# Shaping a minibinder against a GIY-YIG nuclease family protein

A tryptophan on a strand marked this binding site, flanked by other aromatic residues and by arginines. The target was a GIY-YIG nuclease family protein from a Candidatus Dojkabacteria bacterium, possibly a single domain of it.

Target sequence: MKQKFFYCYILYSSKLNQSYVGYTSNLKQRLVDHHNNPTRTTARADDWKLVWYASFRSKELAEKFEKYLKTGNGRVFMRKRLIGNLVEVNDNKE

Starting 87-residue minibinder: QTLEELSFEEQLEFMEALGEVAPDLLPKKIFRKMSRKNRGEFFKMIWRMLSPEEREELIAELRELIKHLSPERAEKVRAVMRVVMGV

Structure prediction before any mutation:
């Protein structure tokens, strides 16, 4: 039986200077979907990049972590601990 | 004991042990942009969110891995387990 994983991920748009937190059981397909059939939020720009993710063996843990990152405290944690070097990524503009 | 009281070598050895027993809890390529301190803080947050069953499984896998490490490396992993996992 194939091992099943669940992902919490962060996209970033330098055009909007905004992050997007998501959850999926299929990260590759979800990224294709954001490109081809974006959500209302990710439709606002065409430069969203995957800047962070973690895989989990537990669906419940991945969902719990995604929900946490969407709270005020979780967004502070995200900026400080997970994606705090986005300025360096944006400065490279390649 | 806190995460800050652990040496760099202890933290590094623990993160390597985690990669051996639970590689999918660690981001691969993107995770390389996180400092070692931030990787540790991420793991502490994950640990707090695990179910009792998931915690027991991880502890058991780490204890099994430790049996195959040199005594010095094993003690470094145990030190972090005591601080972060309470075991």
């Amino acid at each position: 039986m194939k091992q099943k994983f669940f992902y919490c991920y962060i996209l970033y748009s330098s055009k909007l200077n905004q992050s997007y937190v998501g959850y999926t059981s299929n990260l590759k397909q979800r990224l294709v979907d954001h490109h081809n059939n974006p959500t209302r939020t990710t439709a606002r720009a065409d430069d969203w990049k995957l800047v962070w993710y973690a895989s989990f063996r537990s669906k419940e843990l991945a969902e719990k972590f995604e929900k946490y990152l969407k709270t005020g405290n979780g967004r502070v944690f995200m900026r400080k601990r997970l994606i705090g070097n986005l300025v360096e990524v944006n400065d490279n503009k390649e | 004991q806190t995460l800050e009281e652990l040496s760099f070598e202890e933290q590094l050895e623990f993160m390597e042990a985690l990669g051996e027993v639970a590689p999918d809890l660690l981001p691969k390529k993107i995770f390389r942009k996180m400092s070692r301190k931030n990787r540790g803080e991420f793991f502490k947050m994950i640990w707090r969110m695990l179910s009792p069953e998931e915690r027991e499984e991880l502890i058991a896998e780490l204890r099994e891995l430790i049996k195959h490490l040199s005594p010095e490396r094993a003690e470094k992993v145990r030190a972090v387990m005591r601080v972060v996992m309470g075991v």

Every structure and binding outcome here was predicted, and none was measured. Initially, the binder's third helix laid Phe42, Met45, Ile46 and Met49 against an aromatic patch around target Phe65, while Pro27 and Ile30 met the strand bearing target Trp52. Each design modified the template, meaning the best design so far. Residues belong to the binder unless marked as the target's.

1. D24A/N38D changed loop residue Asp24, which touched target Phe5, and third-helix Asn38, which hydrogen-bonded to target Arg81. For predicted binding, the pair was detrimental. No reliable binding arrangement emerged, so neither substitution could be singled out.

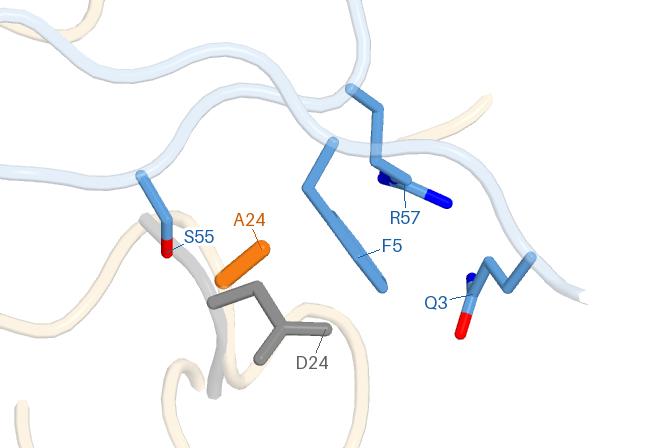
D24A overlaid on the template's pose, with the old side chain gray, the new one orange, and target Gln3, Phe5, Ser55 and Arg57 blue. Only one of the repeated predictions is pictured each time, with dashes for its possible hydrogen bonds; only those that persist from model to model count as bonds in the text.

2. E57Q neutralized a fourth-helix glutamate that had no lasting contact with the target. After E57Q, the binder was expected to bind as before. Gln57 also stayed free, probably explaining the indifference, and the substitution was not kept.

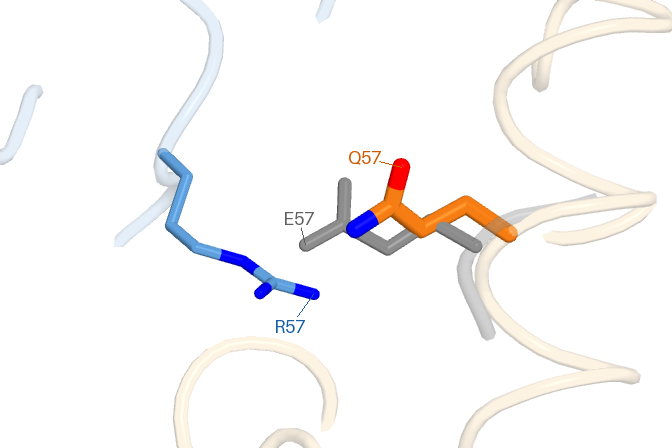
E57Q, shown with target Arg57.

3. D24N/K33Y changed Asp24, beside target Phe5, and second-helix Lys33, which had no regular partner. With these, the binder ended up binding far worse in the prediction. It could not be placed with confidence, leaving the cause unclear.

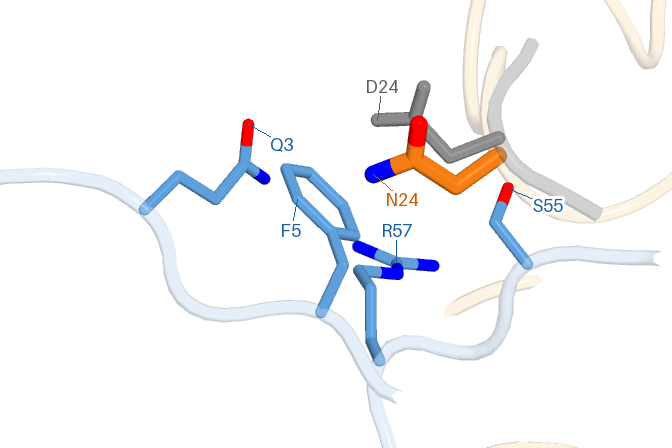
D24N overlaid on the template's pose, with target Phe5, Ser55 and Arg57.

4. A22G/L25F altered loop residues Ala22 and Leu25, which grazed target Arg57 and Ser55, respectively. The change seemed to help predicted binding, and this design became the template. The binder shifted, and Phe25 formed a backbone-to-backbone hydrogen bond with target Ser55 while resting on target Phe56. Gly22 made only glancing contacts. Val21 gained a backbone hydrogen bond to target Arg57 and Leu26 reached target Trp52, although Met34 left target Leu82. A flexible glycine and a broad ring may together have settled the loop along the strand.

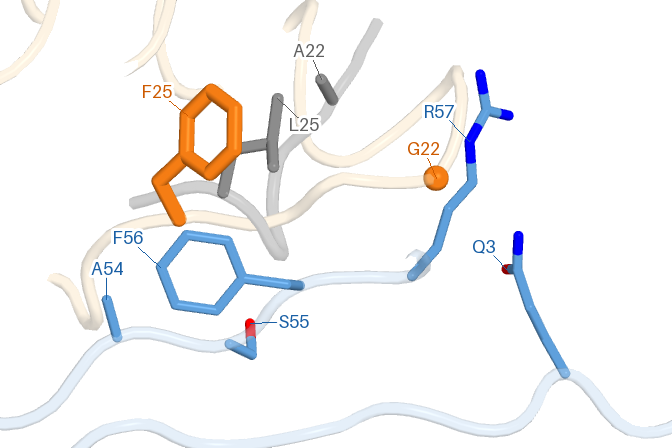
A22G/L25F, with target Ser55, Phe56 and Arg57.

5. L26Y/E54V replaced Leu26, which lay on target Trp52, and fourth-helix Glu54, which brushed target Ser58. As far as modelled binding went, the pair was highly detrimental. Tyr26 only skimmed the strand, Val54 found no partner, and loop hydrogen bonds to target Ser55 and Arg57 disappeared. Tyrosine may have been too bulky, though its effect was not isolated.

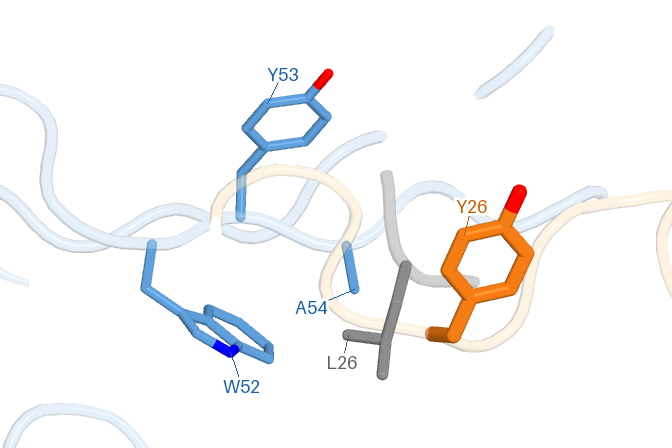
L26Y, with target Trp52, Tyr53 and Ala54.

6. M45E put a charge where Met45 lay against target Tyr68 and Phe77. After M45E, the binder was predicted to bind more loosely. Glu45 kept both neighbours and hydrogen-bonded to the tyrosine, while Glu61 lost a salt bridge to target Arg57. The new bond probably did not repay the cost of stripping water from a carboxylate among aromatic rings.

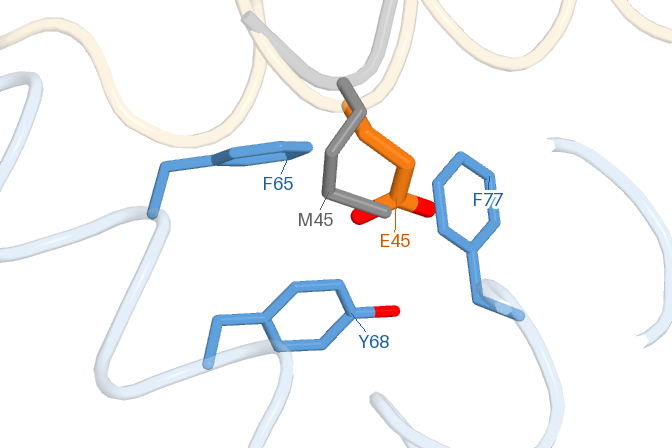
M45E, with target Phe65, Tyr68 and Phe77.

7. D24E/M45L changed Asp24, which now shared a backbone hydrogen bond with target Ser55, and Met45, on target Tyr68 and Phe77. The binder ended up with worse computed binding. Glu24 paired its backbone with target Arg57, Val21 lost its bond there, and Leu45 added contact with target Phe65. These contacts did not readily explain the decline.

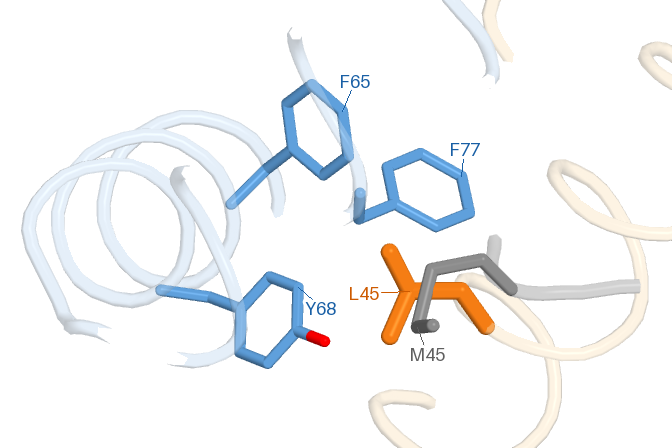
M45L, with target Phe65, Tyr68 and Phe77.

8. S35E/E41N changed Ser35, a loop residue without a steady partner, and third-helix Glu41, which leaned on target Arg81. The change seemed to hurt predicted binding badly. No dependable placement was found. Shortening and neutralizing Glu41 might have removed support for the arginine, but S35E could also have contributed.

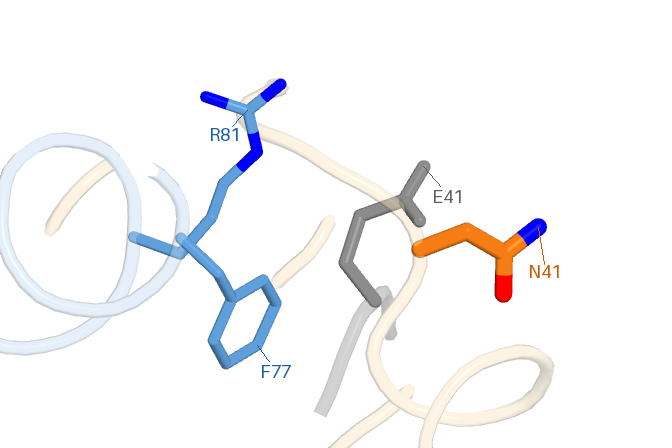
E41N, with target Phe77 and Arg81.

9. E41M/M49Y replaced Glu41, beside target Arg81, and Met49, which nestled among target Lys64, Phe65 and Tyr68. For predicted binding, this was strongly detrimental. The binder's position became uncertain. A rigid ring may have fitted poorly where methionine could bend, or the lost charge may have mattered.

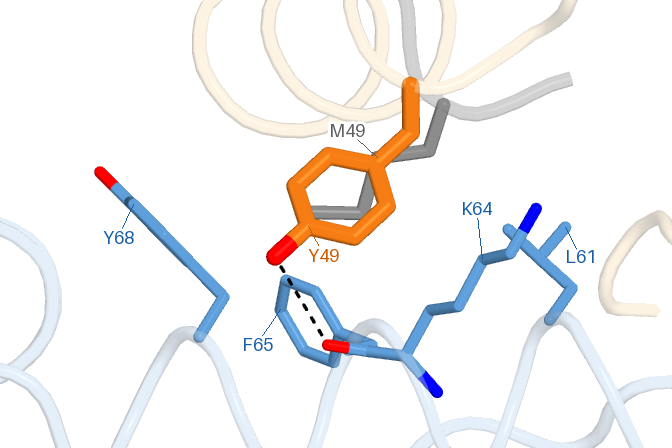
M49Y, with target Leu61, Lys64, Phe65 and Tyr68.

10. L50M/E54L changed loop residue Leu50, on target Leu61, and Glu54, at the edge of target Ser58. Afterwards, the binder was expected to bind tighter, and both substitutions entered the template. Met50 kept the contact with target Leu61, and Leu54 lightly touched both target residues. More nonpolar surface around that leucine plausibly helped.

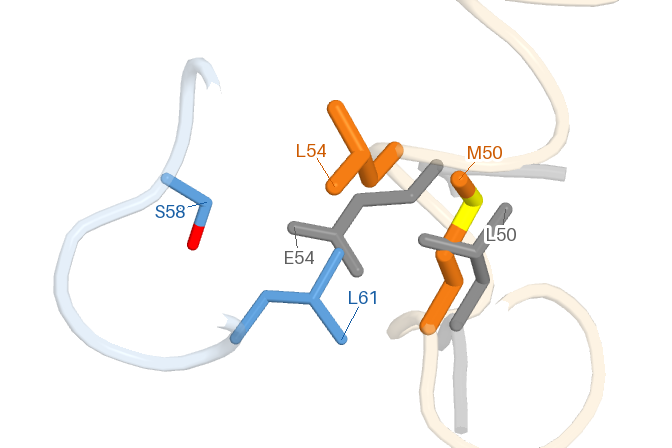
L50M/E54L, with target Ser58 and Leu61.

11. P27Y/I30Y replaced loop residue Pro27, on target Tyr53, and second-helix Ile30, on target Trp52. The binder ended up binding much worse in the model. Tyr30 spread across the strand and hydrogen-bonded to the backbone of target Leu50, but Tyr27 disengaged and Phe25 lost its hold on target Ser55 and Phe56. The larger rings may have pried the loop away.

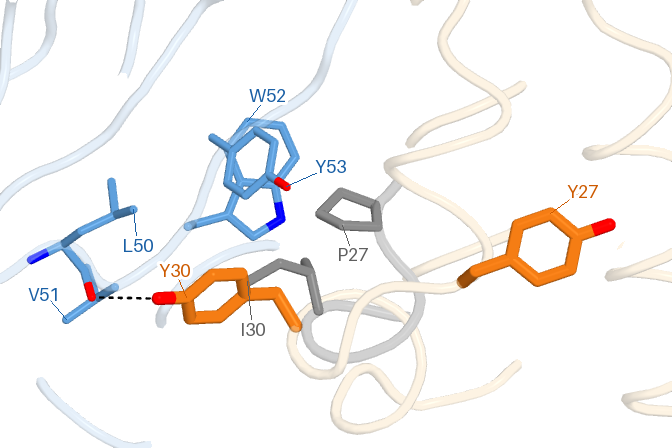
P27Y/I30Y, with target Leu50, Val51, Trp52 and Tyr53.

12. I30G/K37E removed the side chain resting on target Trp52 and reversed the charge of third-helix Lys37, which sat near the likewise positive target Arg81. The change seemed to hurt computed binding. Glu37 formed a salt bridge with that arginine, but Gly30 scarcely reached target Trp52, Leu26 left it, and the loop's backbone bonds rearranged. Uncovering the tryptophan probably outweighed any electrostatic gain.

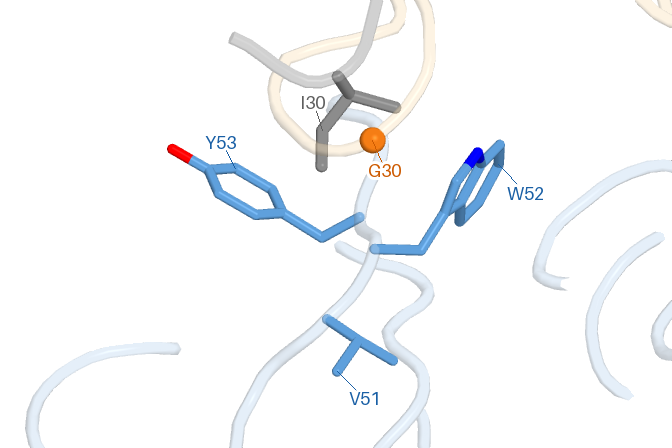
I30G, with target Val51, Trp52 and Tyr53.

13. P23F/D24V changed loop residue Pro23, which grazed target Arg57, and Asp24, with its backbone bond to target Ser55. As far as predicted binding went, the pair was beneficial, giving a new template. Phe23 paired its backbone with target Arg57, and Val24 took over from Phe25 on target Phe56. Leu26 and Ile30 also gained strand contacts. Valine, being nonpolar and suited to extended backbones, may have matched this surface better than aspartate.

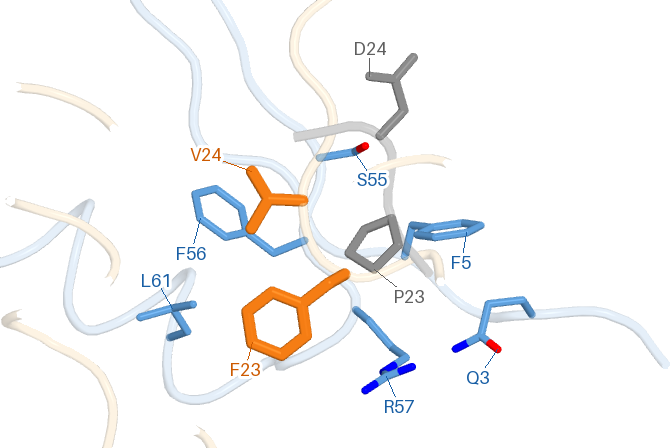
P23F/D24V, with target Ser55, Phe56, Arg57 and Leu61.

14. P27L/K33L replaced Pro27, on target Tyr53, and Lys33, which by now shared a backbone hydrogen bond with target Asn85. After these substitutions, the binder was predicted to bind far more loosely. Leu27 still met the tyrosine, whereas Leu33 lost contact. Losing proline's rigidity, the hydrogen bond, or both could have been responsible.

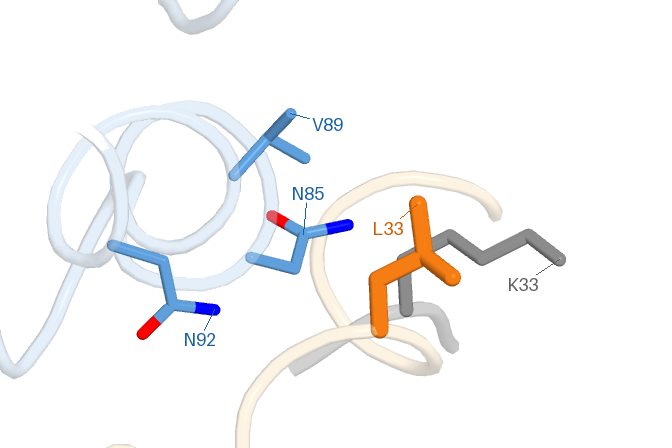
K33L, with target Asn85, Val89 and Asn92.

15. F23P restored proline where Phe23 bonded through its backbone to target Arg57. The binder ended up with better predicted binding and became the template. Pro23 kept that bond and rested on target Leu61, while Leu18, Gly19 and Gly22 gained backbone hydrogen bonds to target Arg57. Proline probably held the loop in a suitable shape. This design differed from design 10 only by D24V, pointing to valine as the useful half of design 13.

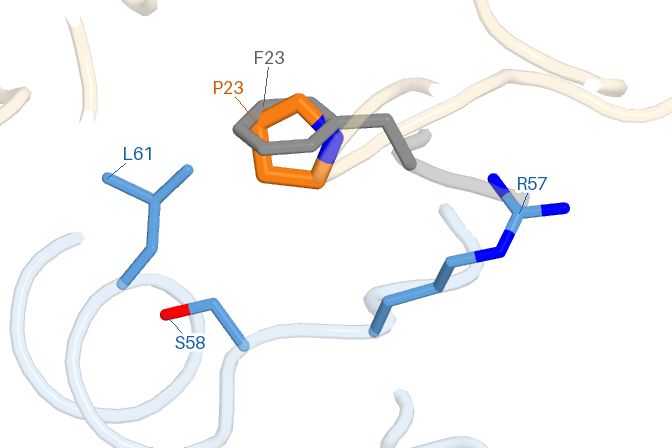
F23P, with target Arg57, Ser58 and Leu61.

16. P23F/M50L changed Pro23 and Met50, both in contact with target Leu61. The change seemed to hurt modelled binding severely. Leu50 kept its contact, but Phe23 and Leu18 lacked their bonds to target Arg57, and Val24 slipped off target Leu61. The loop had apparently loosened, although a drop larger than the gain in design 15 suggested that M50L also carried a cost.

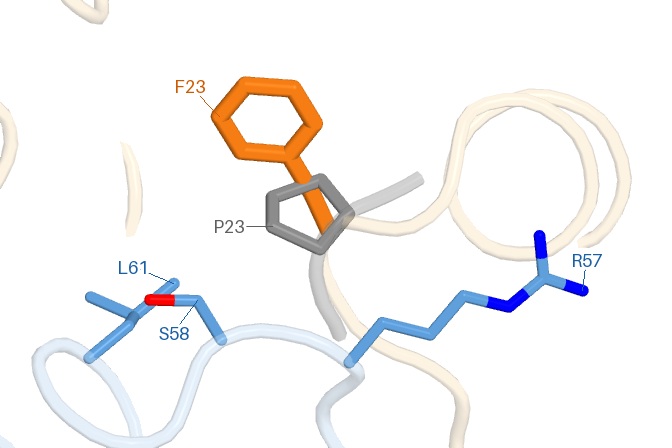
P23F, with target Arg57, Ser58 and Leu61.

17. I46M/L54I changed Ile46, on target Phe65, and Leu54, now settled on target Leu61. For predicted binding, the pair was neutral, and the template stayed. Met46 additionally reached target Phe56, while Ile54 left the leucine and merely brushed target Ser58 and Glu60. The gain and loss may have cancelled.

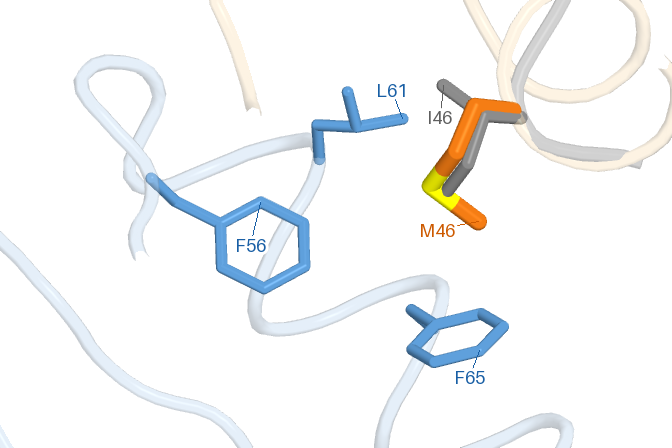
I46M, with target Phe56, Leu61 and Phe65.

Design 15 was the best overall, carrying A22G/D24V/L25F/L50M/E54L. Its interface was confidently modelled, and it was predicted to bind far better than the start.

Final sequence: QTLEELSFEEQLEFMEALGEVGPVFLPKKIFRKMSRKNRGEFFKMIWRMMSPELREELIAELRELIKHLSPERAEKVRAVMRVVMGV

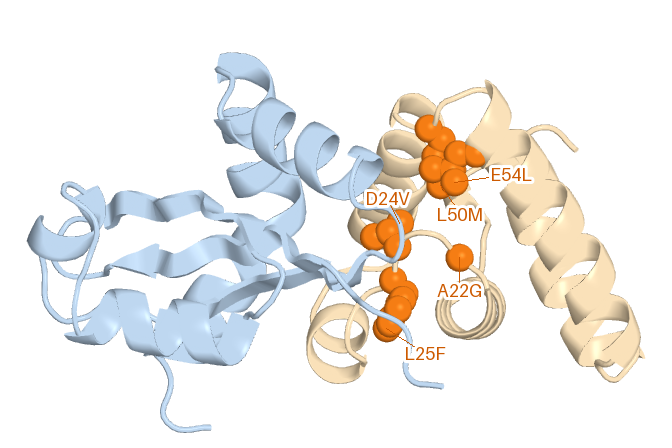
The final complex, with the target pale blue, the binder pale orange, and side chains that differ from the start as orange spheres.

The predictions favored a loop whose backbone could hydrogen-bond to target Ser55 and Arg57, with glycine at 22, proline at 23, valine at 24 and phenylalanine at 25. They also favored moderately sized nonpolar side chains: Leu26, Pro27 and Ile30 over target Trp52 and Tyr53, and Met50 and Leu54 around target Leu61. On the third helix, Phe42 (never varied), Met45, Ile46 and Met49 covered target Phe65, Tyr68 and Phe77, while polar Asn38 and Glu41 met target Arg81. The predictions disfavored a negative charge at 45 and, on the weaker evidence of paired substitutions, tyrosine at 26, 27, 30 or 49, glycine at 30, and replacement of Pro27, Lys33, Asn38 or Glu41. An added hydrogen bond or salt bridge did not rescue designs that disturbed the nonpolar contacts or the loop's fit along the strand.